Nanobody mutations at the surface of CyaY

The target was the iron-sulfur cluster assembly protein CyaY from Thiomonas: MSDTLDDTRYLQIAEQAMAAIEAAADAADLDSKRDGSVLRLELDSGDQVIINLQQPTHQVWLASRAGAHHFVWSGSHWCDTRTGETLGAALHRVMQTLDAPSLDLPTL

The starting binder was a nanobody, numbered sequentially rather than by an antibody scheme: QLQLVESGGGLVQAGGSLRLSCTASGSAQMMGWFRQGPGKEREFVAYIIVYVDATYYADSVKGRFTISRDNAKNTLYLQMNSLKSEDTAVYYCAAISPDGYGFDVWGKGTRVTVSS

Modelled complex:
Amino acid sequence: MSDTLDDTRYLQIAEQAMAAIEAAADAADLDSKRDGSVLRLELDSGDQVIINLQQPTHQVWLASRAGAHHFVWSGSHWCDTRTGETLGAALHRVMQTLDAPSLDLPTL
Amino acid sequence: QLQLVESGGGLVQAGGSLRLSCTASGSAQMMGWFRQGPGKEREFVAYIIVYVDATYYADSVKGRFTISRDNAKNTLYLQMNSLKSEDTAVYYCAAISPDGYGFDVWGKGTRVTVSS
């Protein structure tokens, strides 16, 4: 029984999410660039969708013109700290708002 | 509390240039410029994501406006070139605070009037 992540477990789970997003972006033919803890998706419009690791708080952050969101690991999904929305659902909504291709993120 | 103070607005002839400044009293995740023209809804102009080198511009200002930031002075700039009468508006600096989800901090605005 552990409701709290340690740093090693956080990085494992967070890196899996980043890899899944990067793979989905590649499959959707989106330009992406990973620089350390930051993954940048560049849309055809010139908009950017930024996903980054926040290790001190064990969070994953999502930022775009549509806003900024912070996610914590629930034990099964990355969930928005205030609304409970999953990271996958949030990315789907953000991509729709920005008129960008859907990302195939079934496990997020 | 994060506060934003704009300056640099004024009257300028079409084709002219103006630089707006916005000094922030604290940290922000994102900062940007919005504007509201006479009888119009507030519209997005440009933003910068503070912790990465990522900027975006509305189509109506691309190539004419440049957003930038001086981290040492905690100041956001908007360089406006080739101004048109349709750029006449109150310009608002806005930020997403460290704990915010959307643009939750707003300046009082600075007026820009572009005359022919």

The site covered target strands running through V38 to Q54 and W61 to H70, with loop residues R65 and R82. Binder I49, Y51 and V52 lay over a largely hydrophobic patch of target V38, I50, W61 and A63. Binder F44, Y47 and Y56 gathered around target R65, while binder Y101 paired backbone to backbone with target A68. None of these nanobodies was made or assayed; all structures and outcomes were computed. Each candidate was compared with the parent sequence, the best design up to that point.

The first candidate combined Y56D and I96W. The tyrosine had rested on target G46, D47 and R65, and the isoleucine on target G67 and A68. Predicted affinity fell, and no reliable pose emerged. Aspartate may have been repelled by target D47, or tryptophan may have been too bulky.

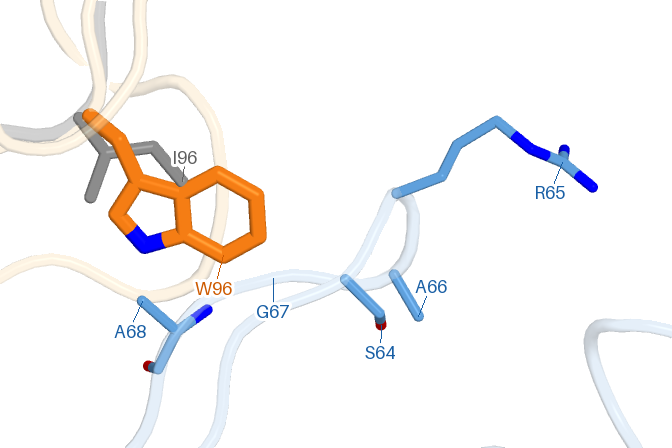
I96W overlaid on the parent pose near target G67 and A68, with the old side chain gray, the new one orange and the target blue. Each close-up shows one of several predicted models, with close polar atoms joined by dashes; the text follows the consensus of the predictions, so the two can differ.

Next came Y56T, at the same tyrosine, with F103W, where phenylalanine had no stable target contact. The result was a large predicted gain, and this became the parent sequence. Threonine lay against target D47 and hydrogen-bonded to target Q48, and tryptophan bonded to the target R65 backbone, although binder Y101 stopped packing against target D80. Tryptophan has a ring NH donor that phenylalanine lacks, but either mutation could have supplied the gain.

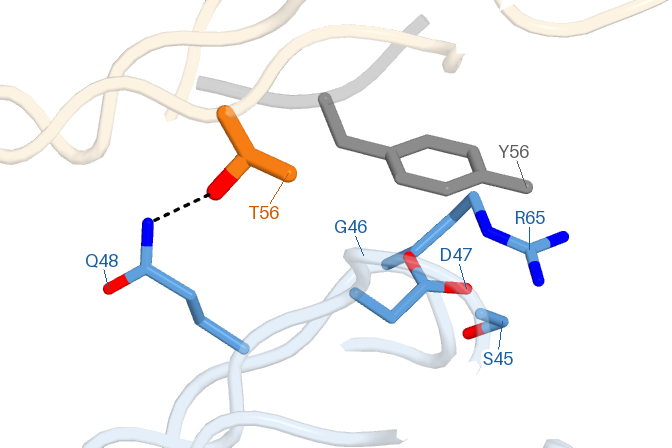
Y56T beside target D47, Q48 and R65.

M30V and Y47H replaced a methionine that grazed target A63, S64, G67 and A68, and a tyrosine bonded to the backbone of target Q48 and R65. The pair was predicted to be strongly deleterious. The binder could not be placed with confidence; perhaps histidine was too short to preserve those bonds.

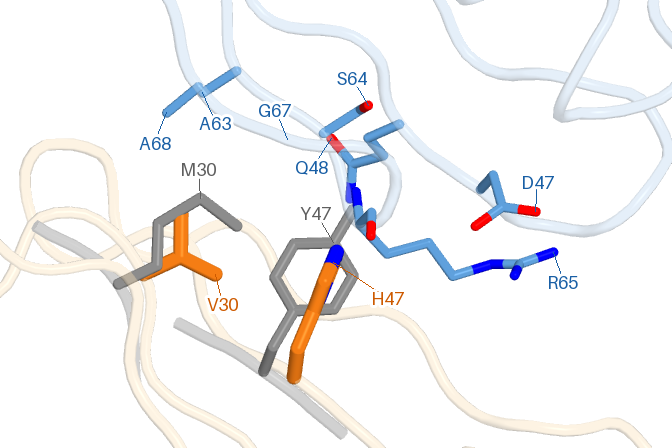
Y47H and M30V near target Q48, S64 and R65.

I49L altered a residue packed against target I50 and A63, while T55E altered one whose backbone bonded to target Q48. This was computed to be unfavorable. Leucine kept the packing, but glutamate only brushed target R40 and Q48, and binder Y47 lost its bond to target R65. The missing hydrogen bonds may have outweighed new packing elsewhere.

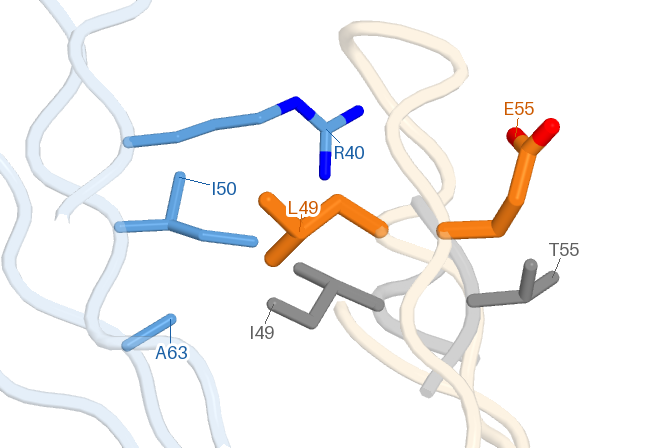
I49L and T55E with target R40, I50 and A63.

T56Y replaced the threonine bonded to target Q48, and G102E a glycine that skimmed target G67. A predicted loss followed. Tyrosine packed against target G46, D47 and Q48 without that bond, and glutamate stayed peripheral. Binder Y47 again lost its bond to target R65, suggesting that packing was a poor substitute for these polar contacts.

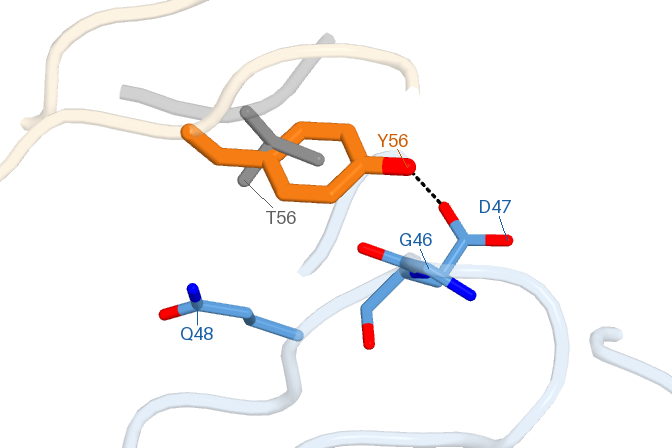
T56Y against target G46, D47 and Q48.

I49V shortened the side chain on target I50 and A63, and A54S added a hydroxyl to a residue scarcely touching target R40. Predicted affinity rose, and both mutations were carried forward. Valine retained only target A63, serine bonded to target Q48, and binder Y47 gained packing against target S64. The new bond may have helped, or the smaller valine may have let its neighbors settle.

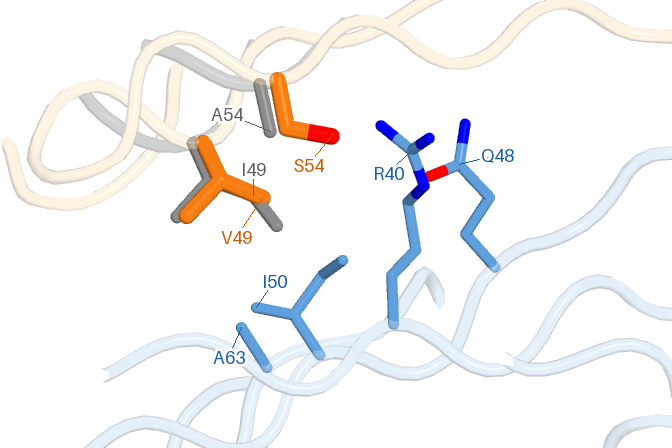
I49V and A54S with target R40, Q48, I50 and A63.

Q29F and W103E replaced residues that hydrogen-bonded to target H70 and the target R65 backbone, respectively. They were expected to reduce affinity sharply. No dependable pose was found, but neither new side chain can donate a hydrogen bond, a plausible cause.

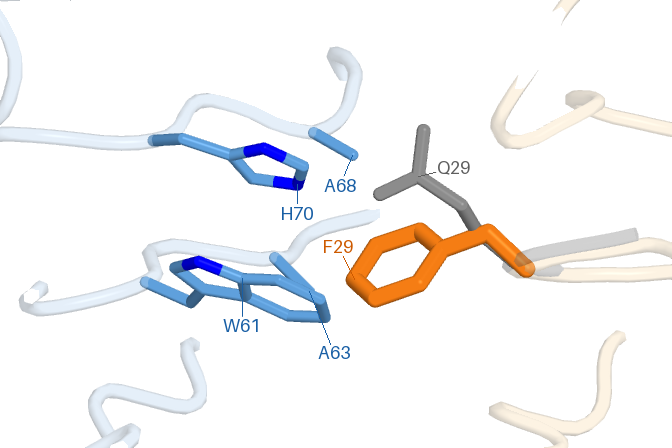
Q29F overlaid on the parent pose near target W61 and H70.

W103E was then paired with Y47R, at the tyrosine that lay against target S64 and R65 and bonded to the target backbone. The predicted loss was large, and the pose uncertain. Arginine may have brought unwelcome positive charge near target R65, though W103E could have sufficed.

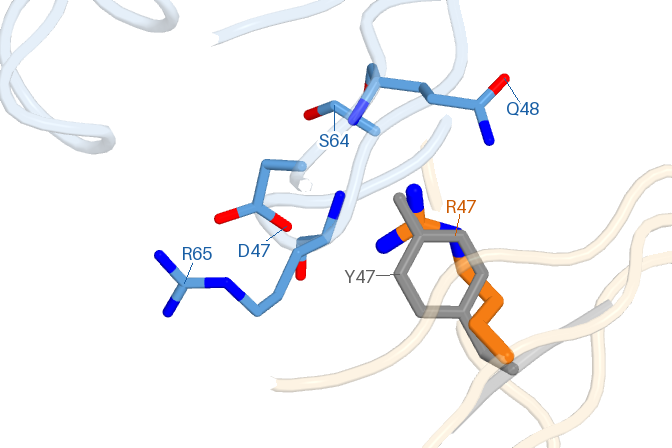
Y47R overlaid on the parent pose near target Q48, S64 and R65.

Another candidate joined T56Y to Y101D. Binder Y101 had packed against target H69, R82 and T83 and bonded to target A68, D80 and R82. Predicted affinity fell steeply. Aspartate kept the backbone pairing and formed a salt bridge with target R82, but binder positions 47, 55 and 56 lost their bonds to target Q48. The salt bridge apparently could not compensate.

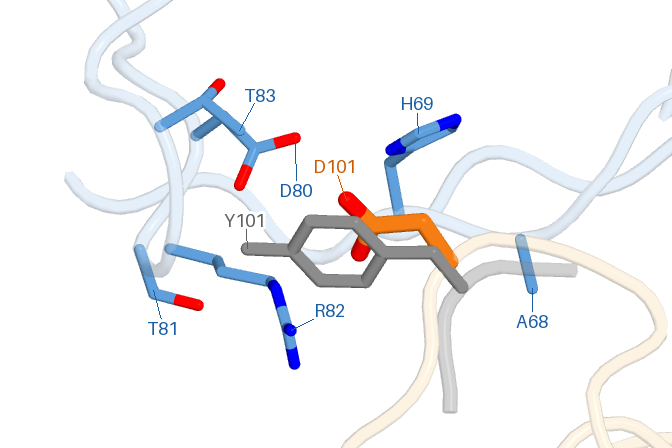
Y101D among target A68, H69, D80 and R82.

V49I and T56Y restored the starting residues where valine met target A63 and threonine met target D47 and Q48. This was computed to be highly unfavorable. Isoleucine touched target I50 instead, tyrosine lay on target G46 and D47, and binder Y47 lost its bonds to the target backbone. The larger residues may have displaced it.

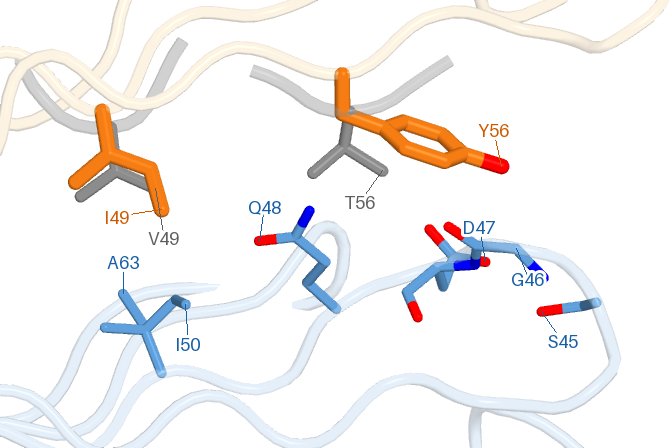
T56Y and V49I with target G46, D47, I50 and A63.

M30H changed the loosely contacting methionine, and D99Y a residue whose backbone bonded to target R82. A large predicted loss resulted. Without a trustworthy pose, the contacts offered no explanation.

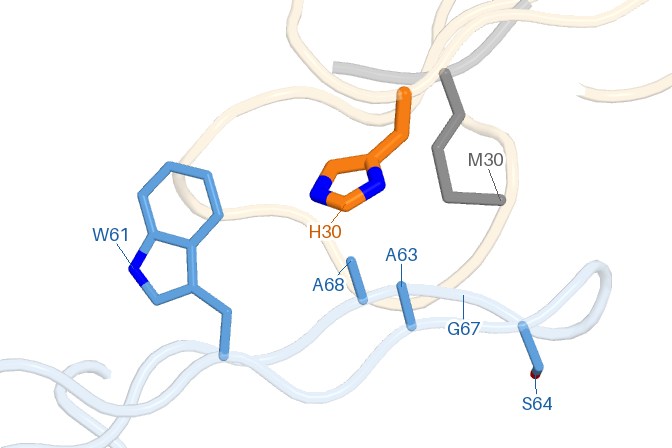
M30H near target A63, S64, G67 and A68.

V52I enlarged a valine resting on target V38 and N52, alongside T56Y at the target Q48 contact. The combination was predicted to be very deleterious. Isoleucine kept only target V38, and tyrosine packed against target G46, D47 and R65. Binder Y47 and V49 also lost contacts, suggesting a disturbance that spread.

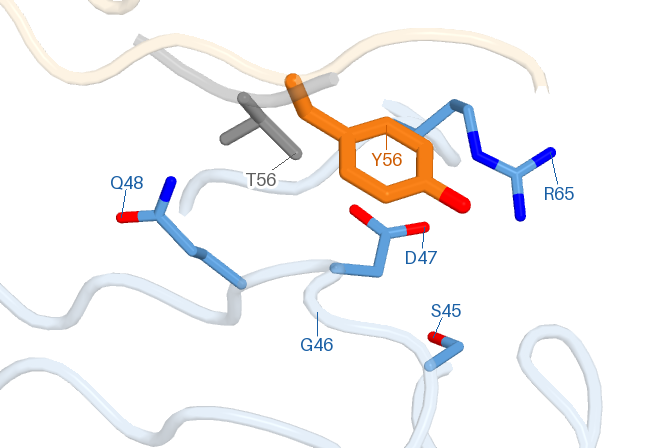
T56Y beside target G46, D47 and R65.

Q29E, at the glutamine bonded to target H70, was also tried with T56Y. Predicted affinity fell markedly. Glutamate kept the bond and added packing there, whereas tyrosine merely grazed target G46, and binder Y47 and T55 lost hydrogen bonds. That pattern pointed toward position 56 without isolating it.

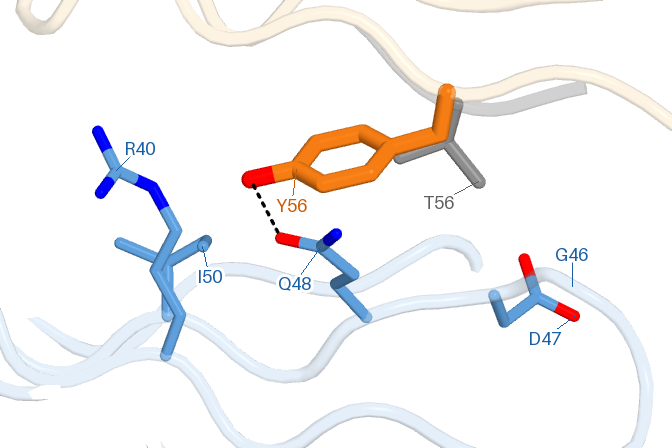
T56Y near target G46, D47 and Q48.

I96L and Y101N changed the isoleucine on target G67 and A68 and the tyrosine spanning target H69, D80, R82 and T83. Together they were expected to reduce affinity greatly. Leucine held only target A68. Asparagine bonded to target H69 and D80, but the backbone pairing disappeared, as did bonds from binder T55 and T56 to target Q48. The binder may have shifted as a whole.

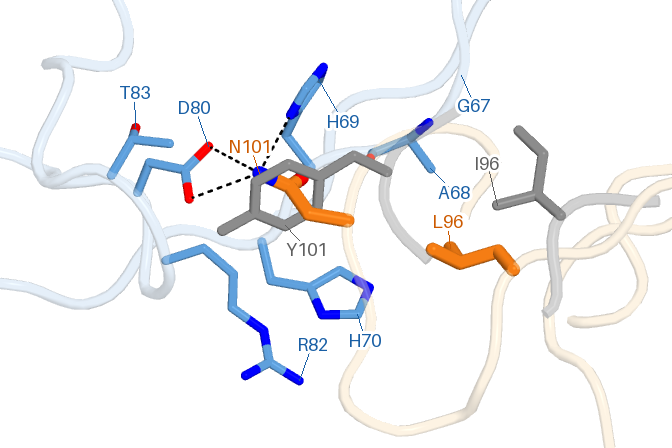
Y101N and I96L with target G67, A68, H69 and D80.

M30Q and V49W replaced the lightly touching methionine and the valine against target A63. The candidate was computed to be strongly unfavorable and had no convincing pose. Tryptophan probably exceeded the space at position 49.

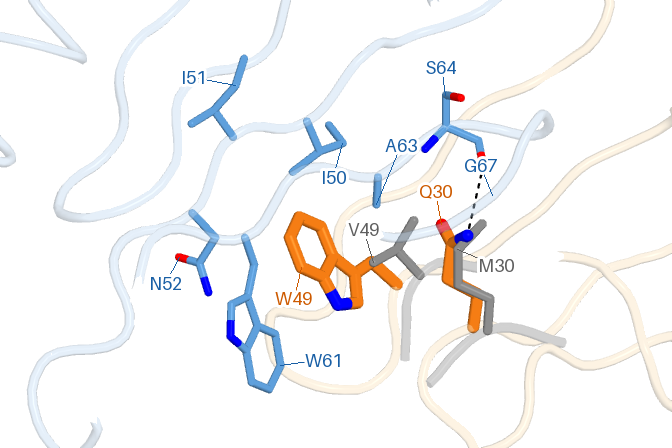
V49W and M30Q near target I50, W61 and A63.

P98W replaced a proline with no lasting target contact, while Y101N again replaced the tyrosine on target H69 and R82. The pair was predicted to be beneficial and entered the parent sequence. Tryptophan packed against target W61; asparagine bonded to target H69 and R82 and this time kept the backbone pairing with target A68. The added aromatic contact plausibly helped. Since Y101N appeared in both a gain and a loss, its own effect remained unresolved.

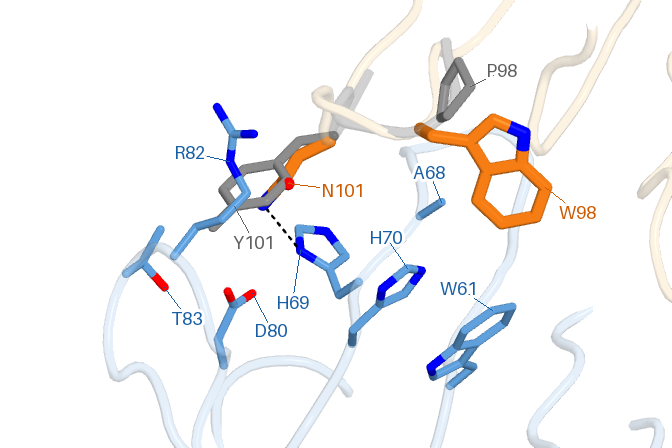
Y101N and P98W with target W61, A68, H69 and R82.

D99W and W103D altered the residues bonded to target R82 and R65, respectively. The predicted loss was severe, with no reliable placement. An aspartate side chain cannot donate to a backbone carbonyl, which may explain part of it.

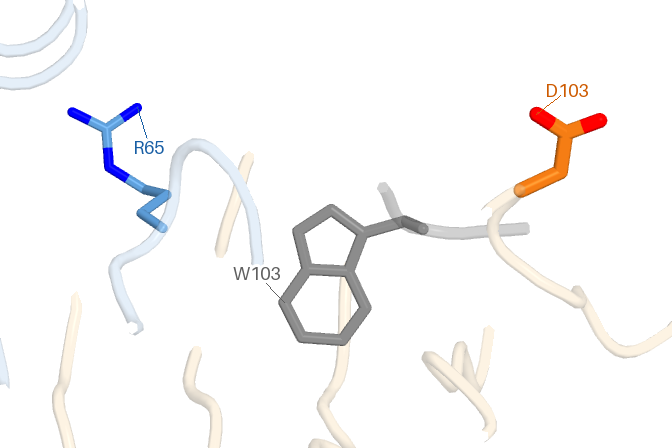
W103D overlaid on the parent pose beside target R65.

M30D and V49Y revisited the methionine and valine near target A63. Predicted affinity fell a long way, and the pose was unresolved. Crowding at position 49 or burial of charge at position 30 could have been responsible.

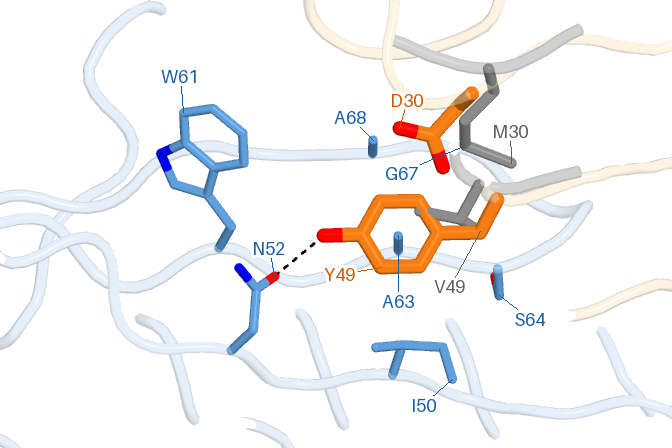
V49Y and M30D near target I50, A63 and S64.

Y51F removed a hydroxyl from the ring on target W61, and V52I extended the side chain on target V38. This was computed to be unfavorable. Both contacts persisted and isoleucine also reached target I50, but binder T56 lost its bond to target Q48, possibly the greater effect.

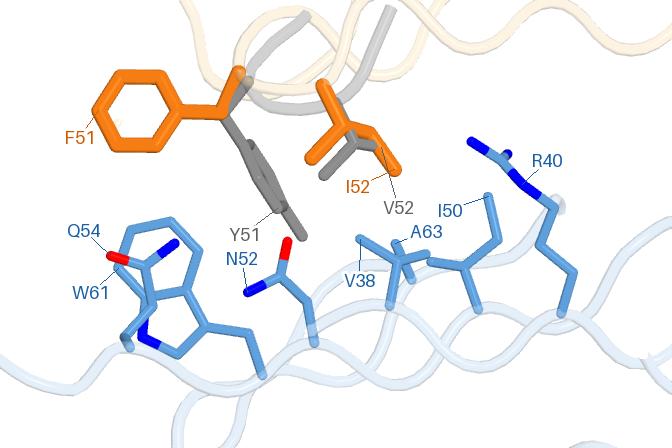
V52I and Y51F with target V38, I50 and W61.

The best design carried I49V, A54S, Y56T, P98W, Y101N and F103W, with a confidently modelled interface and a large predicted gain over the start: QLQLVESGGGLVQAGGSLRLSCTASGSAQMMGWFRQGPGKEREFVAYIVVYVDSTTYADSVKGRFTISRDNAKNTLYLQMNSLKSEDTAVYYCAAISWDGNGWDVWGKGTRVTVSS

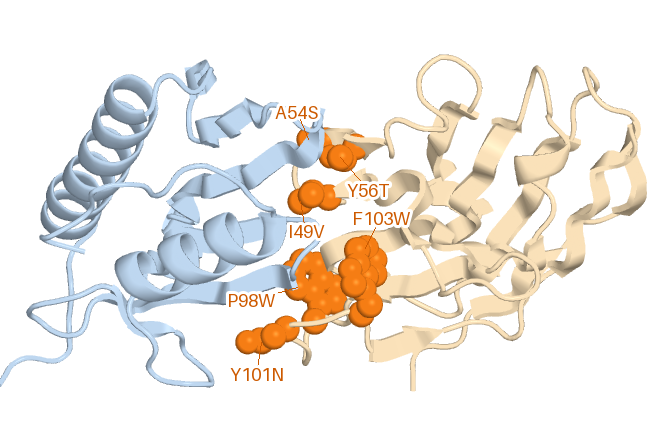
The final complex, with the target pale blue, the binder pale orange and side chains differing from the start as orange spheres.

Because mutations came in pairs, preferences at single positions remained inferences. The predictions favored small hydroxyl residues at binder 54 and 56, bonding to target Q48 alongside the backbone of binder T55. Around target R65 they favored aromatic donors, binder Y47 and W103, with binder F44 adding packing. The hydrophobic patch suited compact valines at binder 49 and 52, and aromatic binder Y51 and W98 against target W61. Binder Q29 bonded to target H70, binder I96 covered target G67 and A68, and the backbones of binder D99 and N101 held target R82 and A68.

The predictions disfavored candidates with tyrosine restored at binder 56, anything larger than valine at 49, acidic residues at 103, or replacements of binder M30, Y47, I96 or D99. Above all, they favored designs that kept the hydrogen bonds to target Q48 and the target R65 backbone.